Mutating a nanobody against a bacterial DUF1844 domain-containing protein

The target was a DUF1844 domain-containing protein from bacteria, or possibly one domain of it: MADQDSNLPQKAPSVYDHIAMMIQQMAHVCWAKLGLQPDTITGKLEQNLEEAKVAIDVVASLVRVLEPQLDEEDRRQLQGMLRDLRLNFVQKSTEASS

The starting binder was a nanobody (VHH) of 124 residues: QVQLVESGGGLVQAGGSLRLSCAASERISRFNPMGWFRQAPGKEREFVAAIIWNEGFTDYADSVKGRFTISRDNNKNTISLQMNSLKPEDTAVYYCAAGPPGSPYNTEAGYDHWGQGTQVTVSS

The predicted pose of the binder on its target:
């Protein structure tokens, strides 16, 4: 989240705005732990499937709380993202077993 | 499928202001990060600004912080970049971009849809 003081909104973000941002950040972490995006801190591609699973579970929990507040299009996008994370986790887990 | 079209570029004197707009051909969810990048001649394209949810959740390159403001319009299909206190160093082609939910928003790799660009030229 950016530190942008000169352009603060007229009213405070709701807890649901904050949850939306938490989902975005944890999804970043999950893509990185799947080895599909560089880690934000190190810039390297590294896989850690145990941590990817933790991140996916956190995203799922946050999505469950946020969904009732969303319109249909936003809900569809979040569910699609979660599905893609889960599919890639399965794919990566299968590759590691073989 | 999604087309992004920038507008609002032009020639402006140093110290001036310009407002860029980016229109999407179809609705883009708030979960799709949207951002602005720029490319000066002979340089790599660089991050300028992103909006990751709504106006309270933005990020900026250090070189533009405090001078540029990204926003979404009431119509979620359009984002804007207000550029104030322009410098000759801001001269570049400015590109609008959108990415999938959860993608890195401050790097080119996080974006899979790009506009054709609009030229901004800041004269001294």
């Amino acid at each position: 989240m950016a530190d942008q003081d000169s352009n603060l909104p007229q009213k405070a973000p709701s807890v649901y705005d904050h949850i939306a941002m938490m989902i975005q950040q944890m999804a970043h972490v999950c893509w990185a732990k799947l080895g599909l995006q560089p880690d934000t801190i190190t810039g390297k591609l590294e896989q850690n499937l145990e941590e990817a699973k933790v991140a996916i579970d956190v995203v799922a929990s946050l999505v469950r709380v946020l969904e009732p507040q969303l319109d249909e299009e936003d809900r569809r996008q979040l569910q699609g993202m979660l599905r893609d994370l889960r599919l890639n986790f399965v794919q990566k887990s299968t590759e590691a077993s073989s | 499928q999604v087309q992004l079209v920038e507008s609002g570029g032009g020639l402006v004197q140093a110290g001036g202001s310009l407002r860029l707009s980016c229109a999407a051909s179809e609705r883009i969810s708030r979960f799709n990060p949207m951002g602005w990048f720029r490319q000066a001649p002979g340089k790599e394209r660089e991050f300028v600004a992103a909006i990751i949810w709504n106006e309270g959740f933005t990020d900026y390159a250090d070189s533009v912080k405090g001078r540029f403001t990204i926003s979404r319009d009431n119509n979620k299909n359009t984002i804007s970049l207000q550029m104030n206190s322009l410098k000759p160093e801001d001269t570049a082609v400015y590109y609008c971009a959108a990415g999938p939910p959860g993608s890195p928003y401050n790097t080119e790799a996080g974006y899979d849809h790009w506009g054709q660009g609009t030229q901004v030229t800041v004269s001294s």

The site was mostly helical. One stretch of the target presented D17, A20, M21, Q24 and H28, with Q37 in a loop beyond. Another offered nonpolar L66, L70, L78 and M81 alongside acidic D71, E73 and D74. The nanobody's CDR1 lay mainly against this second stretch, CDR2 near D17 and M21, and CDR3 near H28, Q37 and M81.

Residues are numbered sequentially along each chain, without an antibody numbering scheme, and all mutations were in the binder. Every structure, and every verdict on whether binding rose, fell or held, was computed rather than measured.

The first design carried I52L in CDR2, and predicted binding was unchanged. Leucine kept the contact with target M21 and the backbone hydrogen bond to Q24, though it no longer rested against Q24. The two similar nonpolar side chains seemed interchangeable here, and the starting design stayed in place.

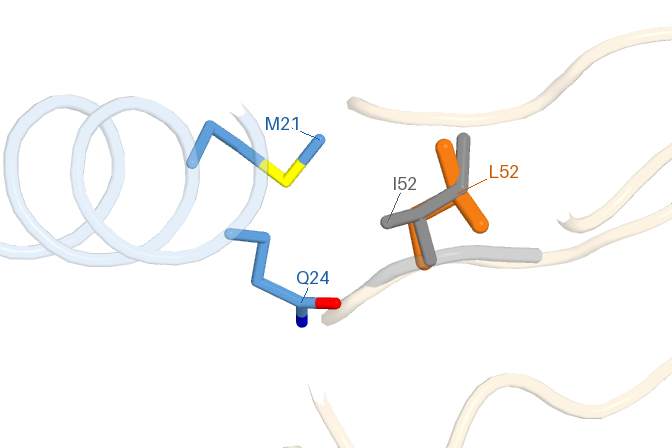
I52L is shown near target M21 and Q24, with the old side chain gray, the new one orange and target residues blue. Only one of the repeated predictions is pictured each time, with dashes for its possible hydrogen bonds; some don't hold up in repeat predictions, and the text doesn't count them.

S103R in CDR3 was predicted to bind better and became the best design so far. Serine had only grazed target H28, whereas arginine made a backbone hydrogen bond to it and lay against target W31. Arginine's long chain and flat, charged tip suit an aromatic ring, which may explain the gain.

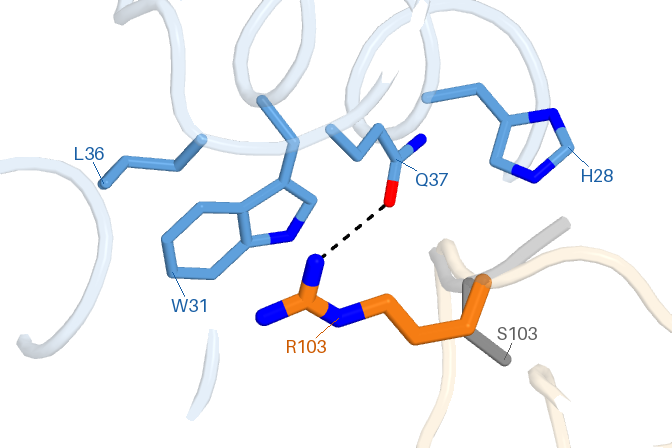
S103R is shown with target H28, W31, L36 and Q37.

G56N in CDR2 scored about level with the best design so far and was not kept. Asparagine settled against target P9 and P13, where glycine had hardly reached P9, but binder I52 lost its backbone hydrogen bond to target Q24. The changes may have offset each other.

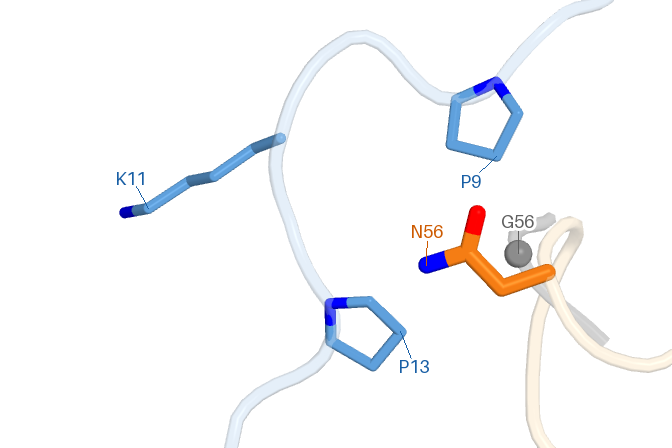
G56N is shown with target P9, K11 and P13.

The next design combined E55G in CDR2 with R103S and P104I in CDR3, and predicted binding was weaker. Position 55 had no lasting contact either way. Isoleucine fitted against target H28 and Q37 more closely than proline had, but serine gave up the arginine's hold on H28 and W31. That reversal of the earlier gain was a likely cause, though the other mutations could have contributed.

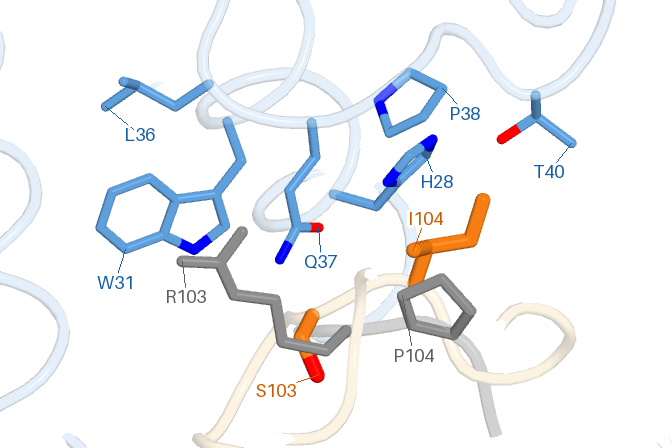
R103S and P104I are shown with target H28, W31 and Q37 among their neighbors.

S29D and F31V in CDR1, together with F57Y in CDR2, scored far below the best design so far. The complex could not be modelled reliably, so the new contacts were unknown. Binder S29 had hydrogen-bonded to target D74, F31 had sat among A20, L66, L70 and L78, and F57 had covered P13, D17 and M21. An aspartate beside D74 might be repelled, but no single mutation could be blamed.

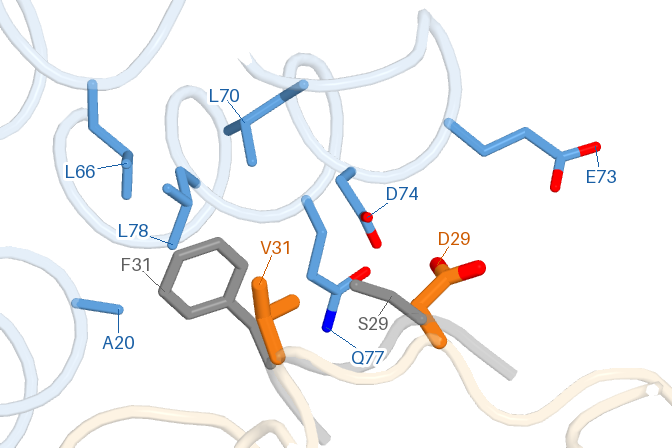
F31V and S29D are shown with target residues including A20, L66, L70, D74 and L78.

With G110F in CDR3, predicted binding was stronger, and the mutation was carried forward. Glycine had made no steady contact, and phenylalanine only brushed target Q37. Elsewhere, binder N32 gained a hydrogen bond to target Q77 and binder W53 reached target L70, while S29 and I52 of the binder each loosened. The benefit may have been indirect, through the shape of the loop.

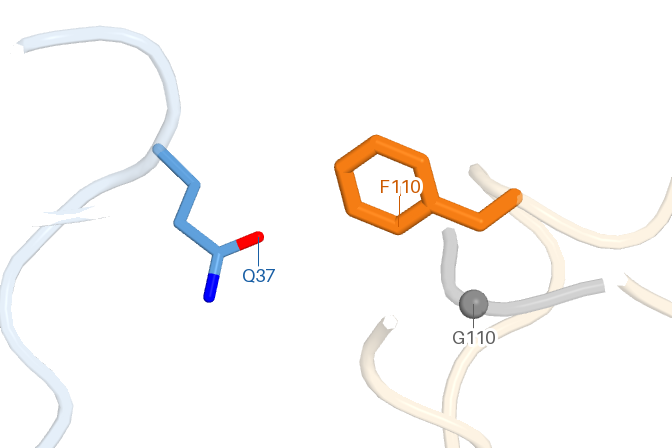
G110F is shown with target Q37.

A design with N54S and G56E in CDR2 and R103L in CDR3 was predicted to bind far worse. Serine lost the asparagine's hydrogen bond to target D17, and glutamate brought a negative charge close to that same aspartate. Leucine still lay against target W31 but lacked the arginine's hydrogen bonds to H28 and Q37. Any of these could have hurt.

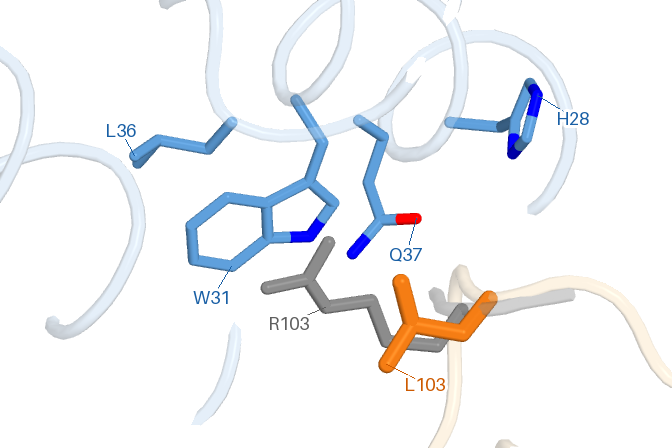
R103L is shown with target H28, W31, L36 and Q37.

F57N in CDR2 left predicted binding about the same and was not adopted at this point. Phenylalanine had touched target D17 and M21, and asparagine kept only M21. The aromatic ring was apparently dispensable.

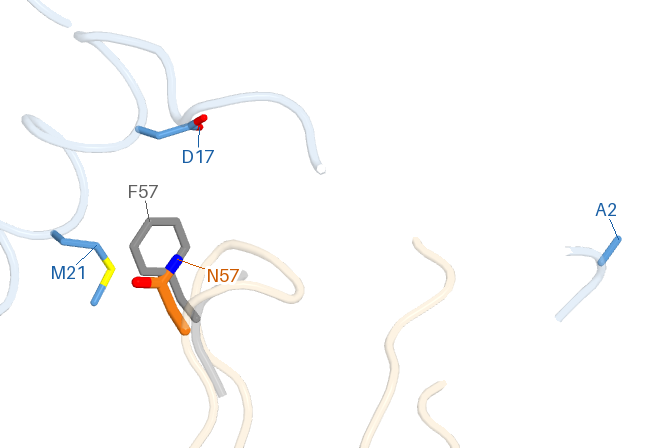
F57N is shown with target A2, D17 and M21.

P101R in CDR3 made predicted binding weaker. Proline had simply rested on target M81, while arginine added hydrogen bonds to Q77 and G80 and a salt bridge to D84. However, binder N32 lost its bond to target Q77, binder G102 its backbone bond to target Q24, and binder F31 its contact with target A20. The new interactions seemed to come at the expense of the surrounding fit, perhaps because proline had held the loop in shape.

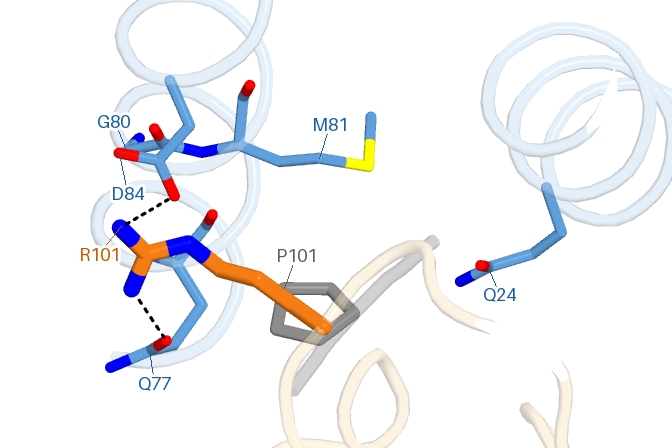
P101R is shown with target Q24, Q77, G80, M81 and D84.

A109E in CDR3 made no real difference to predicted binding and was set aside. Neither alanine nor glutamate was in steady contact with the target, so the added charge probably faced solvent.

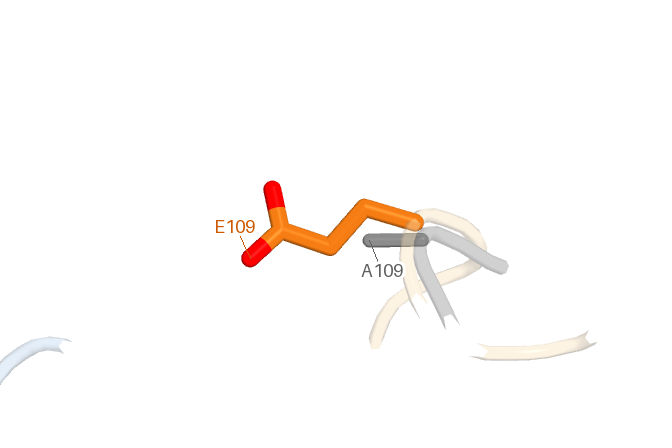
A109E is shown, with no target residue close enough to be drawn.

R30L in CDR1 scored below the best design so far. Leucine preserved the backbone hydrogen bond to target D74 but could not form the arginine's salt bridge with it. Other contacts came and went, yet the simplest reading was that this acidic patch favored a positive partner.

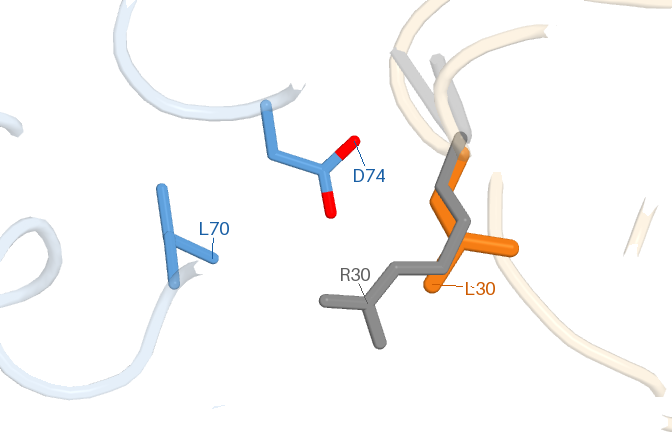
R30L is shown with target L70 and D74.

For T58M in CDR2 with P101L and R103T in CDR3, predicted binding was much weaker. Methionine found target P9, and leucine touched Q24 as well as M81. Threonine made a backbone hydrogen bond to target Q24 in place of the arginine's contacts with H28, W31 and Q37. The whole nanobody also shifted, which made individual effects hard to separate.

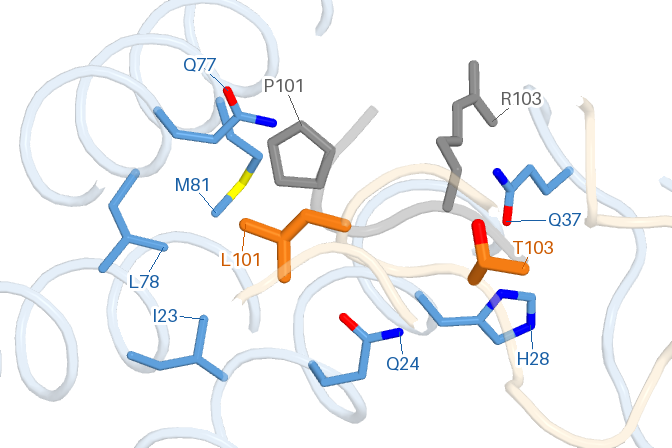
P101L and R103T are shown with target residues including Q24, H28, Q37 and M81.

I52V and F57N in CDR2, joined by A109E in CDR3, were predicted to bind better, and all were carried forward. Valine nestled against target Q24, which isoleucine had by then only skimmed. Asparagine again kept M21, and glutamate stayed clear of the target. Binder R27 and N32 also drew closer to target E73 and Q77, respectively. F57N and A109E had each been neutral alone, which suggested a role for the smaller valine, but I52V was never tried alone and the combination may have mattered.

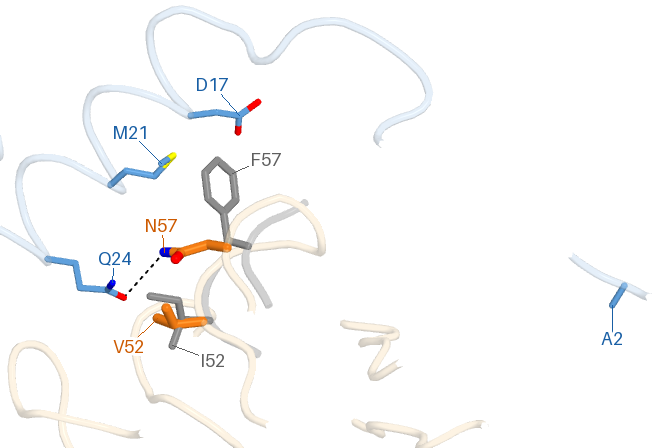
F57N and I52V are shown with target A2, D17, M21 and Q24.

F31W and N32S in CDR1 plus G102S in CDR3 scored far below the new best design. Tryptophan reached target I23 but lost L70, and serine at 32 lost the hydrogen bond to target Q77. Serine at 102 gained hydrogen bonds to target H28 and W31, where glycine had made only glancing contact. Crowding by the larger ring, the missing Q77 bond or a less flexible CDR3 could each have outweighed those gains.

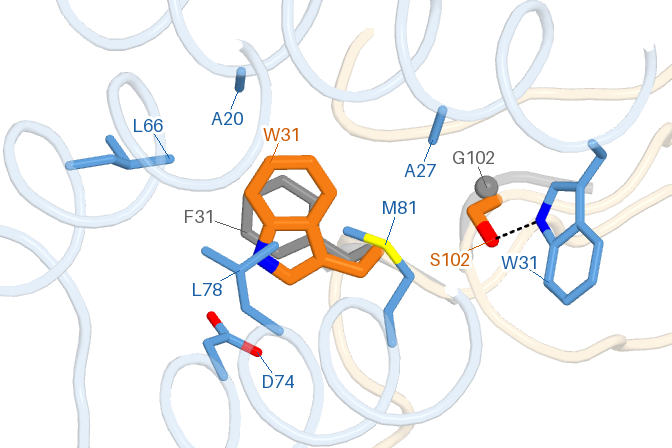
F31W and G102S are shown with target residues including A20, W31, L66, L78 and M81.

The design with N54D in CDR2 and G102F and R103H in CDR3 was predicted to bind worse. Aspartate, unable to donate a hydrogen bond as asparagine had, lost target D17. Phenylalanine lodged among target I23, Q24, L78 and M81. Histidine kept W31 but turned toward M81 and D84, leaving H28, L36 and Q37. The nanobody moved on the target, and the added nonpolar contact apparently did not compensate for what was lost.

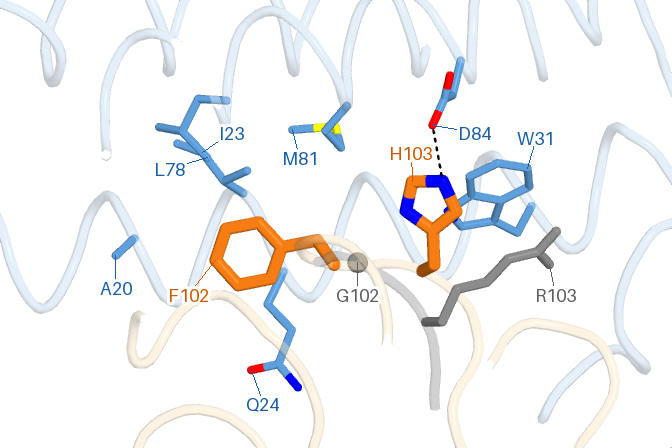
G102F and R103H are shown with target residues including I23, Q24, W31, M81 and D84.

F31T in CDR1 scored about the same as the best design so far and was not kept. Threonine retained target D74 and L78 and made a backbone hydrogen bond to Q24, while giving up A20, L66 and L70. Phenylalanine had looked like an anchor, and the contacts did not fully explain why it could be spared.

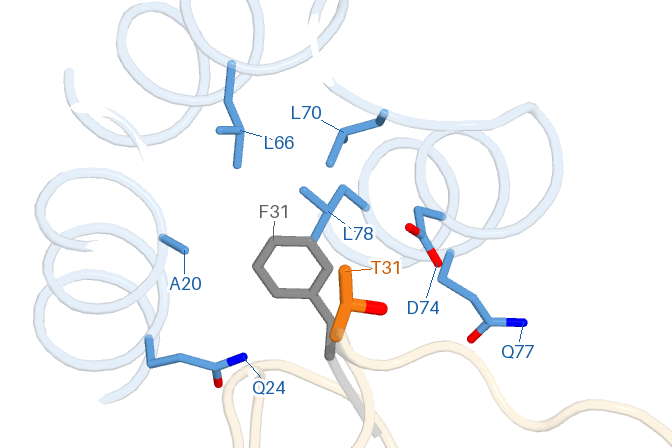
F31T is shown with target residues including A20, Q24, L66, L70, D74 and L78.

Predicted binding was far weaker with N54F in CDR2 and G102R and Y105H in CDR3. Phenylalanine traded the hydrogen bond to target D17 for contact with P13 and M21, and histidine lost the tyrosine's contact with target H28. The new arginine occupied target W31 and Q37, while binder R103 lost H28 and W31. The neighboring arginines may have competed for the same surface.

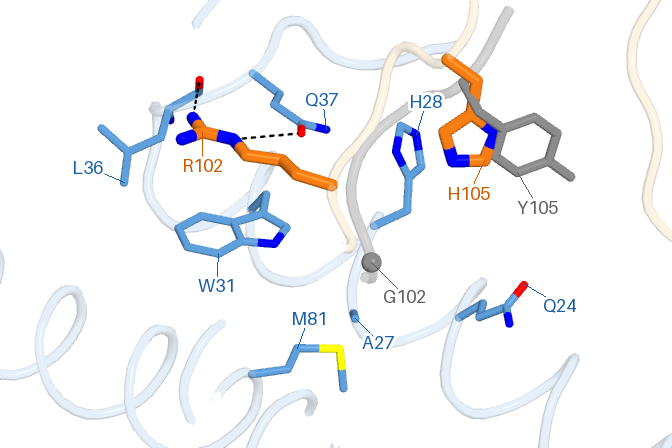
G102R and Y105H are shown with target residues including H28, W31 and Q37.

N54T in CDR2 was predicted to bind worse. The shorter threonine only just reached target D17, and the asparagine's hydrogen bond was gone. Every earlier replacement of N54 had also lost that bond, and this lone mutation gave the clearest evidence that it mattered.

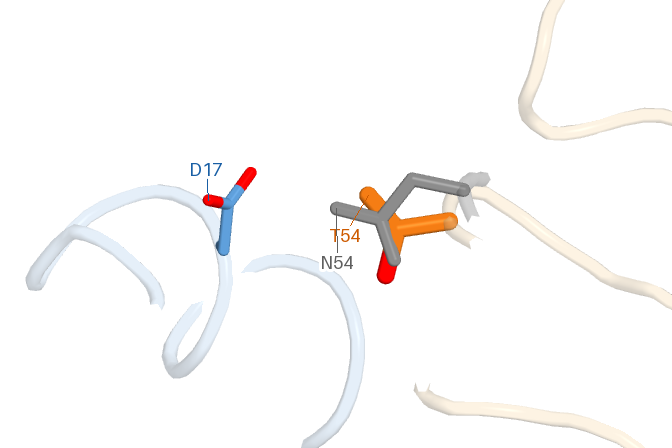
N54T is shown with target D17.

Y105R in CDR3 gave weaker predicted binding. Tyrosine had lain against target H28, whereas arginine left it and only brushed M21. Binder V52 also slipped from target Q24. An aromatic ring probably suited the histidine better than a flexible, charged chain did.

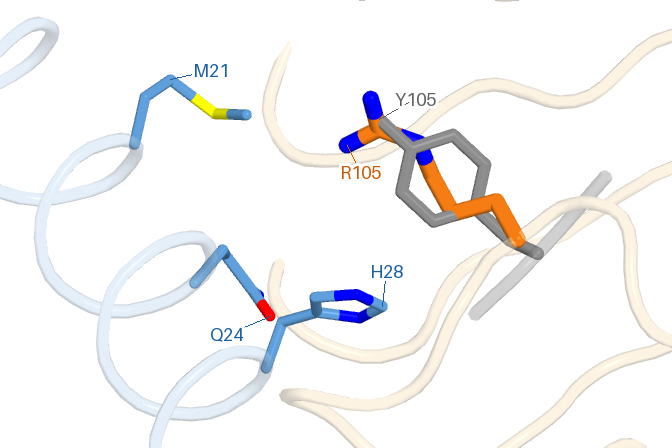
Y105R is shown with target M21, Q24 and H28.

The best design overall carried I52V, F57N, S103R, A109E and G110F. It was predicted to bind far better than the starting nanobody, with a confidently modelled interface. Its sequence was: QVQLVESGGGLVQAGGSLRLSCAASERISRFNPMGWFRQAPGKEREFVAAIVWNEGNTDYADSVKGRFTISRDNNKNTISLQMNSLKPEDTAVYYCAAGPPGRPYNTEEFYDHWGQGTQVTVSS

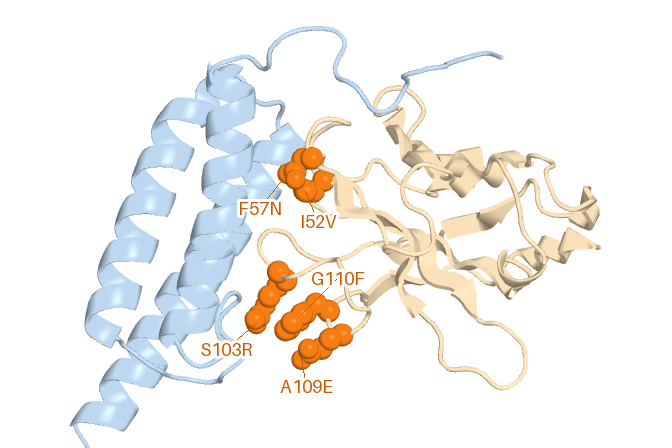
The final complex is shown with the target pale blue, the binder pale orange and the side chains that differ from the start as orange spheres.

Taken together, the predictions favored an arginine at binder 103 to lie on target W31 and bond with H28, L36 and Q37, and a tyrosine at 105 against H28. They favored a positive side chain at binder 30 for target D74, and an asparagine at 54 to donate a hydrogen bond to target D17. Proline was preferred at binder 101, over target M81, and phenylalanine at 110 helped with little direct contact. Binder R27, S29, N32 and W53 also held the modelled interface, meeting target D71, D74, Q77 and D17, respectively, but were never mutated alone.

There was more freedom at binder 31, which accepted phenylalanine or threonine, at 52, which took several branched nonpolar side chains, and at 57 and 109. The predictions argued against removing the polar partners of target D17 and D74. Less firmly, since the evidence came from combined mutations, they argued against placing acids beside those residues or replacing binder G102. Added contacts were no guarantee of stronger predicted binding, especially when they disturbed their neighbors.